Substitutions in a minibinder against a Sinomicrobium Fur regulator

The target is the ferric uptake regulator, a Fur family transcriptional regulator from Sinomicrobium.

Target sequence: MLNTLISCIEDKGVRATPVRILTLEQFCKDSNAKSLTELQILLDTVDKATIYRTLKTFEKHGILHAIDTNGDAVKYALCSPFCLAEEHTHTHPHFVCEKCDATHCLDHTKVSLSHFPSDHTFSSMAVIIKGLCTSCKSSG

Starting binder sequence: NNPEPGEQRLRLIVAFRLKQAARERIRIYVDGRQVSDVIVDVRANVTVRIIRPAIIPDDLQDDVIEWERQ

Backbone model:
Amino acid sequence: MLNTLISCIEDKGVRATPVRILTLEQFCKDSNAKSLTELQILLDTVDKATIYRTLKTFEKHGILHAIDTNGDAVKYALCSPFCLAEEHTHTHPHFVCEKCDATHCLDHTKVSLSHFPSDHTFSSMAVIIKGLCTSCKSSG
Amino acid sequence: NNPEPGEQRLRLIVAFRLKQAARERIRIYVDGRQVSDVIVDVRANVTVRIIRPAIIPDDLQDDVIEWERQ
Repeated sequence: MLNTLISCIEDKGVRATPVRILTLEQFCKDSNAKSLTELQILLDTVDKATIYRTLKTFEKHGILHAIDTNGDAVKYALCSPFCLAEEHTHTHPHFVCEKCDATHCLDHTKVSLSHFPSDHTFSSMAVIIKGLCTSCKSSG
Repeated sequence: NNPEPGEQRLRLIVAFRLKQAARERIRIYVDGRQVSDVIVDVRANVTVRIIRPAIIPDDLQDDVIEWERQ
């Protein structure tokens, strides 16, 4: 686990400091996207500014990507290994539970857009699917 | 349209931004099925959100189910 975390960080051109390792570990423990506030709770010994800087560094270097949840706090999730920093637009959808706010990447769902005129390019694109997660659907 | 067994009604939100102003026709497909066909006037670097209902098979929740197993 520890060597894998260090390798993931350093392969993306980031020095693997203790805070960076601890932060990445939180994303590897489960597959949920996390907000800055959720990470403050999980890493209660690390100040908010340090966590924020870590999230931005990971975003810049293609370790995490930011998810706009349409008005809610920004959440971060692990990038695909092929995601390039800052210039890529993600087209795979993210599921957001309307009840518990759990947020997941749907790697096997394809959402595609065709646009006209085709010579215009998106500077950014995000796809969000909102509904009830399995737990919230079962709970009624 | 009501979902059939093995399907779930969801909300699809597509947010995008263009570098230049344009009148854009957007067609949105989920697993090959067209769910939207709209024309929007887009301002440069202003986010546009398209919100559409979608009926999606439950088996798309495989990624969600894996999260719950952990």

Nothing here rests on measurement, as every structure and every effect on binding is a prediction.

The first candidate carries N45E and is predicted to bind less well than the starting design, which serves as the reference until a candidate improves on it. Binder N45 lies in a loop and has no lasting contact with the target. With glutamate there, the binder can no longer be placed on the target with confidence. The substitution lengthens the side chain and adds a negative charge, but the contacts do not explain why that matters. N45 stays.

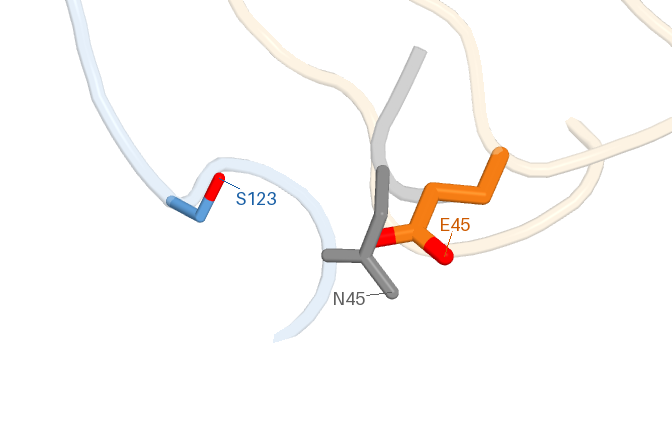
N45E is shown with target S123, with the old side chain in gray, the new one in orange and the target in blue. Each close-up shows one of several predicted models, with close polar atoms joined by dashes; the text follows the consensus of the predictions, so the two can differ.

R27P probably brings a large loss in predicted affinity. In the reference, R27 sits in the binder's second strand, where its backbone hydrogen-bonds to the backbone of target S114. The proline candidate has no dependable bound pose. Proline lacks a backbone NH and its ring restricts the shape of the chain, so it likely disturbs both the strand and its pairing with the target. The substitution is dropped.

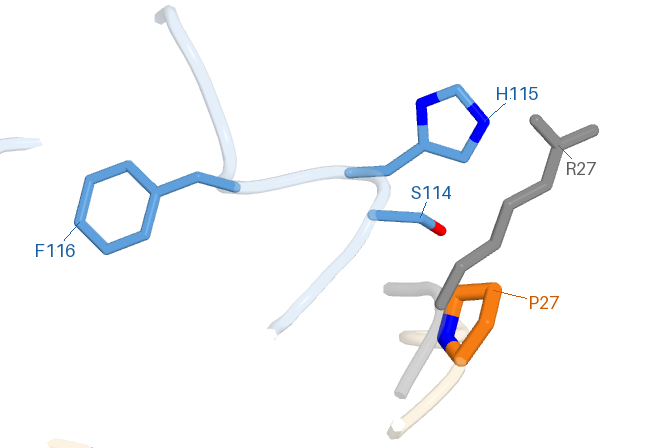
R27P is shown with target S114, H115 and F116.

If Q70W is made, the binder is expected to bind about as well as the reference. Position 70 is the binder's last residue, and neither glutamine nor tryptophan keeps up a contact with the target from there. A large aromatic ring presumably adds little when it has no surface to lie against. The reference keeps Q70.

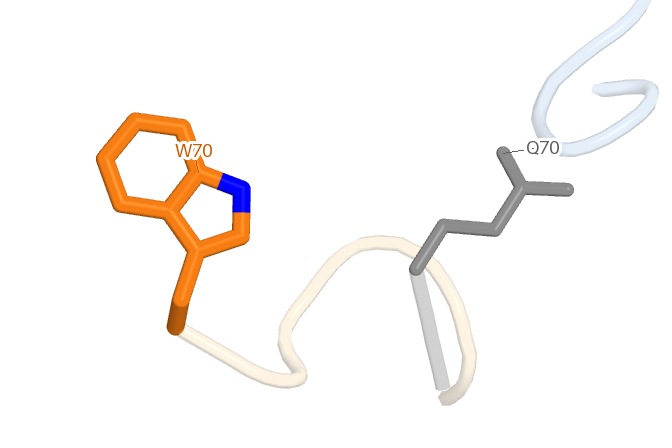
Q70W is shown with the old binder laid onto the new pose and no target residue near enough to draw.

With R17N, predicted binding deteriorates relative to the reference. Binder R17 belongs to the first strand and makes backbone hydrogen bonds with target S123 and S124, whereas the asparagine candidate's placement is uncertain. Those bonds do not in themselves need an arginine side chain. However, asparagine is less inclined to form a strand, so it may hold the backbone less well in the shape that pairing requires. R17 is retained.

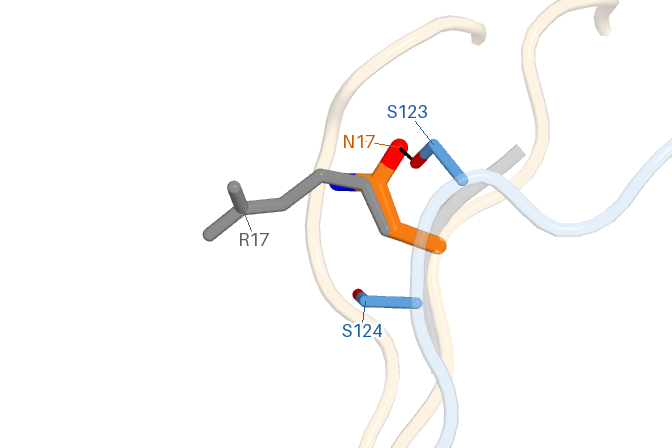
R17N is shown with target S123 and S124.

In silico, A22L should leave affinity essentially unaltered. Binder A22, in the second strand, only grazes target H120, while the longer leucine rests against target F116 and P117. Elsewhere, binder I13 gains packing with target I128 and binder D31 with target T109, and binder V64 loses its contact with target H104. Leucine suits its new nonpolar neighbors, yet the added contacts yield no clear predicted benefit, and the substitution is not carried forward.

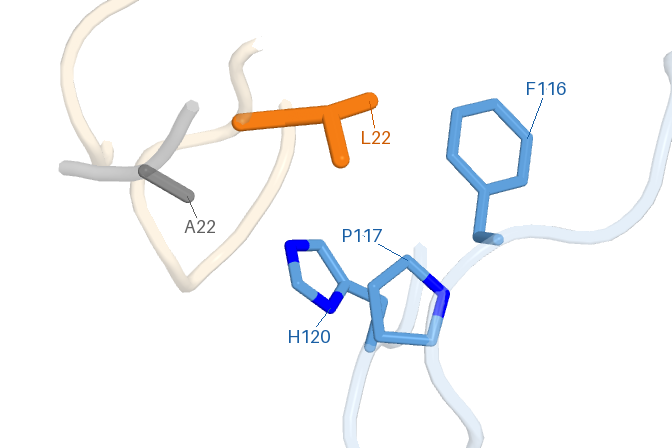
A22L is shown with target F116, P117 and H120.

The predicted effect of L10V on binding is favorable. In the binder's first strand, L10 lies against target I129 and K130. Valine keeps those contacts and also meets target G131. Binder Q8 gains a hydrogen bond to the backbone of target L132, and binder I13 and L60 settle against target I128 and L106 respectively, although binder I56 parts from target I129. Valine branches close to the backbone and favors strands, so it may let this segment sit more snugly along the target's strand. This candidate becomes the reference.

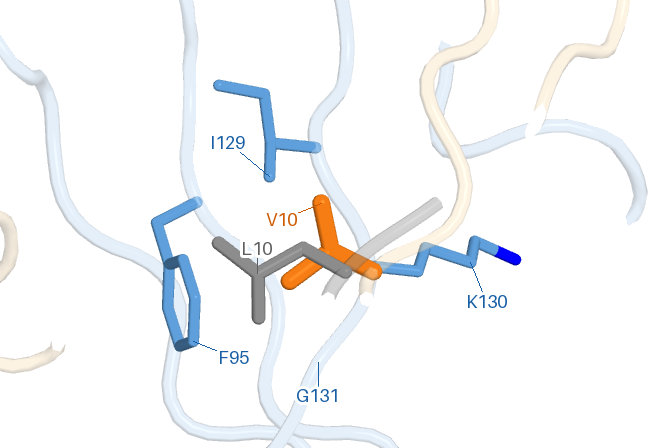
L10V is shown with target F95, I129, K130 and G131.

Carrying I28V, the binder is about level with the new reference in predicted binding. Both residues at this second-strand position only brush target V111, S112 and L113. Binder V14 loses contact with target V127, and binder W67 with target C8, at no evident cost. The methyl group that distinguishes isoleucine from valine seems to matter little here, and I28 remains.

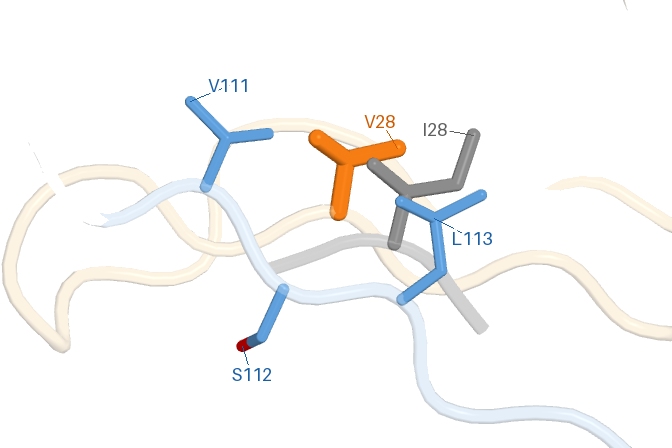
I28V is shown with target V111, S112 and L113.

Q8L reads as a probable loss in modelled affinity. The glutamine, in the binder's first strand, hydrogen-bonds to the backbone of target L132. A leucine side chain cannot make that bond, and it finds no stable contact in exchange. Also lost are the packing of binder V10 against target G131, a hydrogen bond from binder R49 to target N70, and the salt bridge between binder D58 and target K137, while binder I26 picks up target H115. The amide may help fasten this end of the strand, and Q8 is kept.

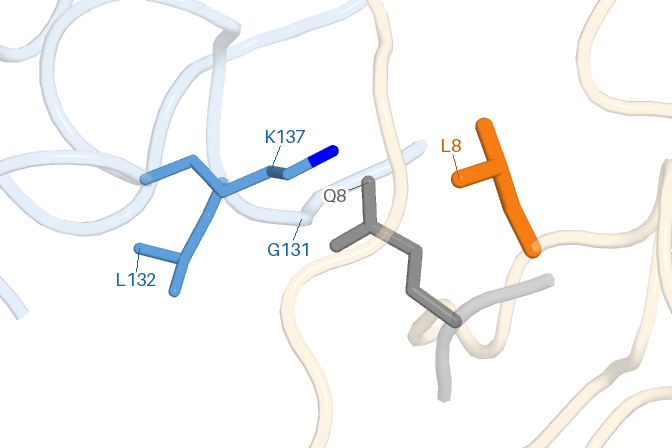
Q8L is shown with target G131, L132 and K137.

If E4L is made, the binder is predicted to bind the target better. Position 4 is in the binder's N-terminal loop, and neither residue holds a persistent contact with the target in this comparison. Binder E24 and D63 gain packing against target H120 and L106 respectively, while binder I13, I65 and R69 lose theirs with target I128, D107 and M1. The substitution trades a negative charge for a nonpolar group, but these scattered changes offer no clear explanation for the gain. E4L joins L10V in the reference.

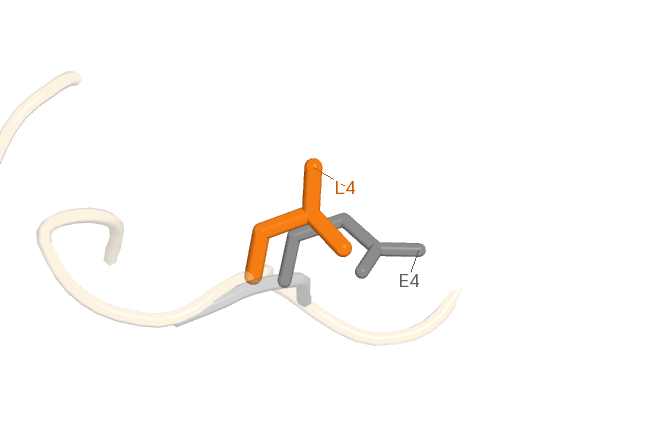
E4L is shown with no target residue close enough to draw.

With Q8W, computed binding falls far below that of the reference. The hydrogen bond from binder Q8 to the backbone of target L132 disappears, and the tryptophan lies against target C133 and K137 instead. The pose shifts, the salt bridge from binder D58 to target K137 breaks, and binder L60 and D63 leave target L106, though binder I13 regains target I128. Both leucine and tryptophan forfeit the same hydrogen bond, which suggests that it matters, and the bulk of the ring may account for the larger penalty. Q8 again stays.

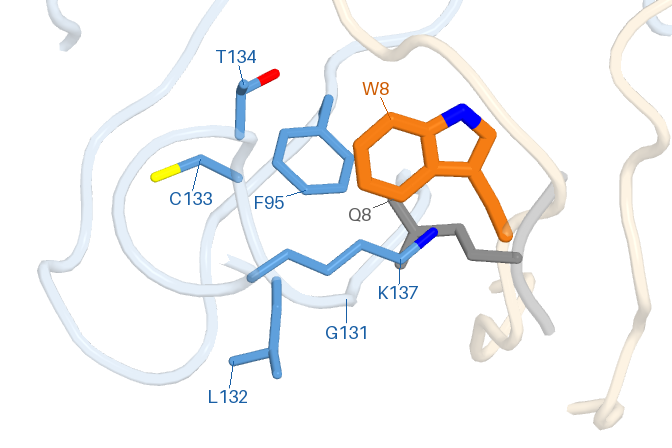
Q8W is shown with target F95, G131, L132, C133, T134 and K137.

In silico, R25H should lower affinity for the target. Arginine and histidine at this position in the binder's second strand both pair through the backbone with target F116. The visible difference is next door, where binder E24 stops packing against target H120. That loss may contribute, as may the shorter and mostly uncharged side chain, but the cause is uncertain. The reference keeps R25.

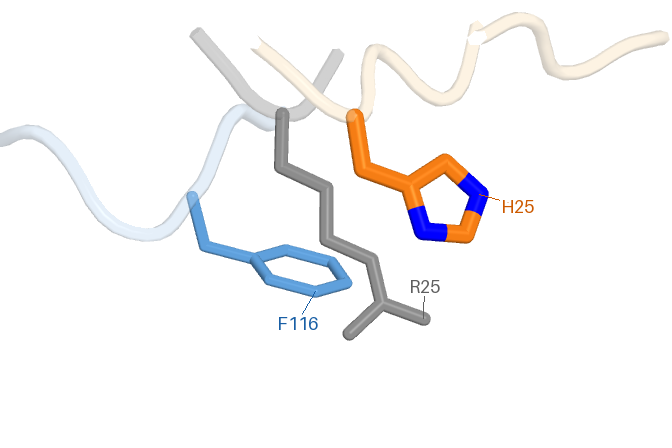
R25H is shown with target F116, with the old binder laid onto the new pose.

The effect of D62E on binding is predicted to be favorable. Binder D62, in the fifth strand, makes only glancing contact with target T134. With glutamate the pose shifts, and E62 lies against target K110 and S112 and hydrogen-bonds to S112. Binder N2 and P3 now make backbone hydrogen bonds to target T134, and P3 also touches target H104. In return, binder R25 loses its backbone pairing with target F116, binder E24 its packing against target H120, and binder R17 part of its hydrogen bonding to target S123.

Glutamate carries the same charge as aspartate on a side chain one methylene longer. That reach may suit target S112, but the gain could equally come from the wider rearrangement. The target segment from K110 to S114, which paired with the binder's second strand and adjoining loop at the start, now pairs with binder Q61, D63, I65 and W67. In this pose binder L4 rests against target F95 and L106, and binder N45 hydrogen-bonds to target S123. The candidate becomes the reference, carrying E4L, L10V and D62E.

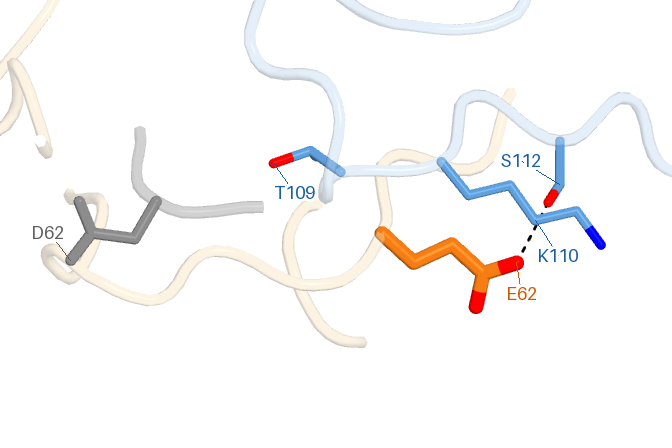
D62E is shown with target T109, K110 and S112, with the old binder laid onto the new pose.

Carrying Q20F, the binder is severely impaired in predicted binding relative to this reference. From a binder loop, Q20 hydrogen-bonds to the backbone of target D119 and T121 and leans on target H120. Phenylalanine offers only packing against target T121. The pose shifts, and binder N2 and P3 lose their bonds to target T134, with P3 also leaving target H104. New contacts from binder E7 to target K137, and from binder V14 and I26 to target L113, do not compensate. The backbone of this target loop appears to need a polar partner, which a phenyl ring cannot be. Q20 is retained.

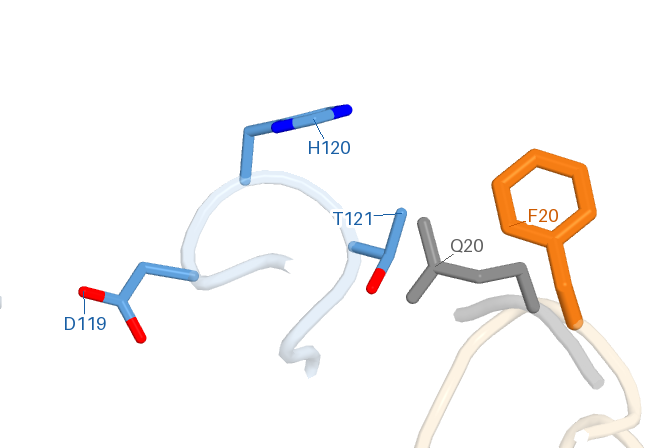
Q20F is shown with target D119, H120 and T121.

For E66T, the prediction is a probable loss in affinity. Both glutamate and threonine at this position in the binder's fifth strand sit against target S114. Threonine is shorter and uncharged, but the contacts are unchanged and do not reveal why it fares worse. E66 stays in the reference.

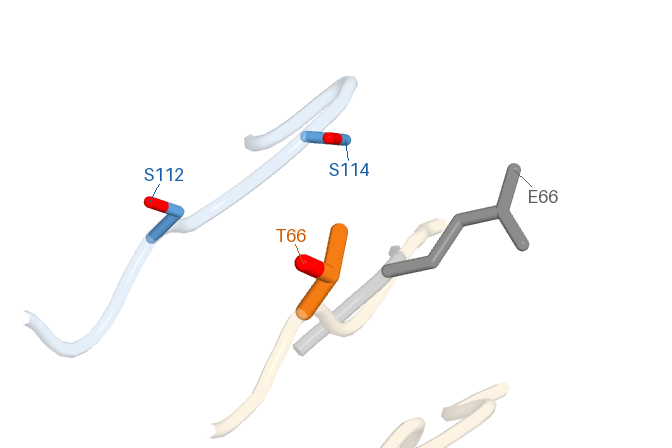
E66T is shown with target S112 and S114, with the old binder laid onto the new pose.

If I13F is made, the binder is expected to bind the target about equally well. Binder I13, in the first strand, pairs through its backbone with target I128 and packs against target I128 and K130. Phenylalanine preserves all of this and also reaches target N70, while binder R11 loses its packing with target K130. The gain and the loss may offset each other, and the substitution is not adopted.

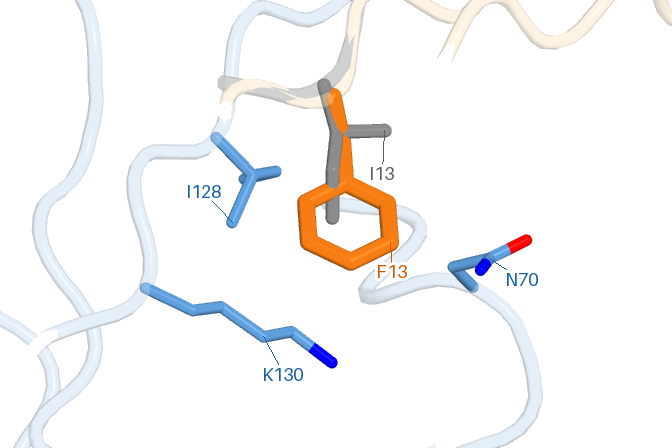
I13F is shown with target N70, I128 and K130.

With I13Y, predicted binding holds roughly steady against the reference. Tyrosine keeps the backbone bond to target I128 and touches target N70, I128 and K130, as phenylalanine does. Binder R11 no longer packs against target K130 or holds its positive charge close to it, and binder K19 loses contact with target S123. The hydroxyl adds no hydrogen bond to the target. Taken together, the variants suggest that position 13 tolerates a ring while its backbone pairing is intact. I13 remains.

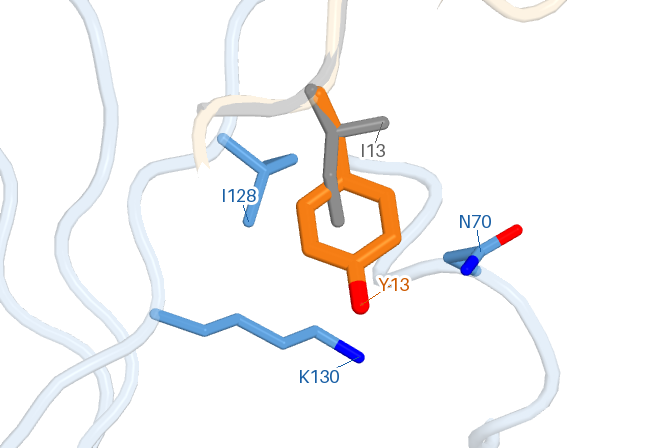
I13Y is shown with target N70, I128 and K130.

The best design in the series carries E4L, L10V and D62E. It is predicted to bind far better than the starting design, and its interface is modelled with confidence.

Final binder sequence: NNPLPGEQRVRLIVAFRLKQAARERIRIYVDGRQVSDVIVDVRANVTVRIIRPAIIPDDLQEDVIEWERQ

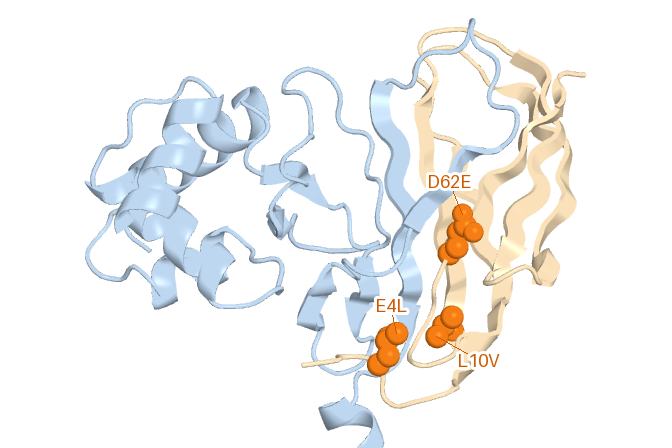
The final complex is shown with the target in pale blue, the binder in pale orange and the side chains of E4L, L10V and D62E as orange spheres.

The predictions favor a binder that pairs backbone to backbone with two target strands. Binder R11, I13, A15 and R17 follow target S123 to K130, while binder Q61, D63, I65 and W67 follow target K110 to S114. Nonpolar side chains accompany this pairing, with binder V10 and L12 against target I129, binder V14 against target V127, binder I65 against target L113, and binder F16, L18 and W67 around target F122. Valine is preferred to leucine at position 10. Leucine is preferred to glutamate at position 4, although that advantage appears before its contacts with target F95 and L106 do.

At the edges, the predictions favor polar side chains. These are glutamine at binder positions 8 and 20, for bonding to the backbone of target loops, and glutamate at 62, which reaches target S112. Binder R11, R49 and R69 form salt bridges with target E98, D68 and D119 respectively, though no candidate tests them.

The clearest predicted penalties come from replacing Q8 or Q20 with an aromatic residue and from putting proline into a pairing strand. Q8L and E66T are also disfavored, as are N45E, R17N and R25H, which were tested only before the D62E rearrangement. Extra bulk at binder positions 13, 22 and 70, or slightly less at 28, brings no clear predicted gain.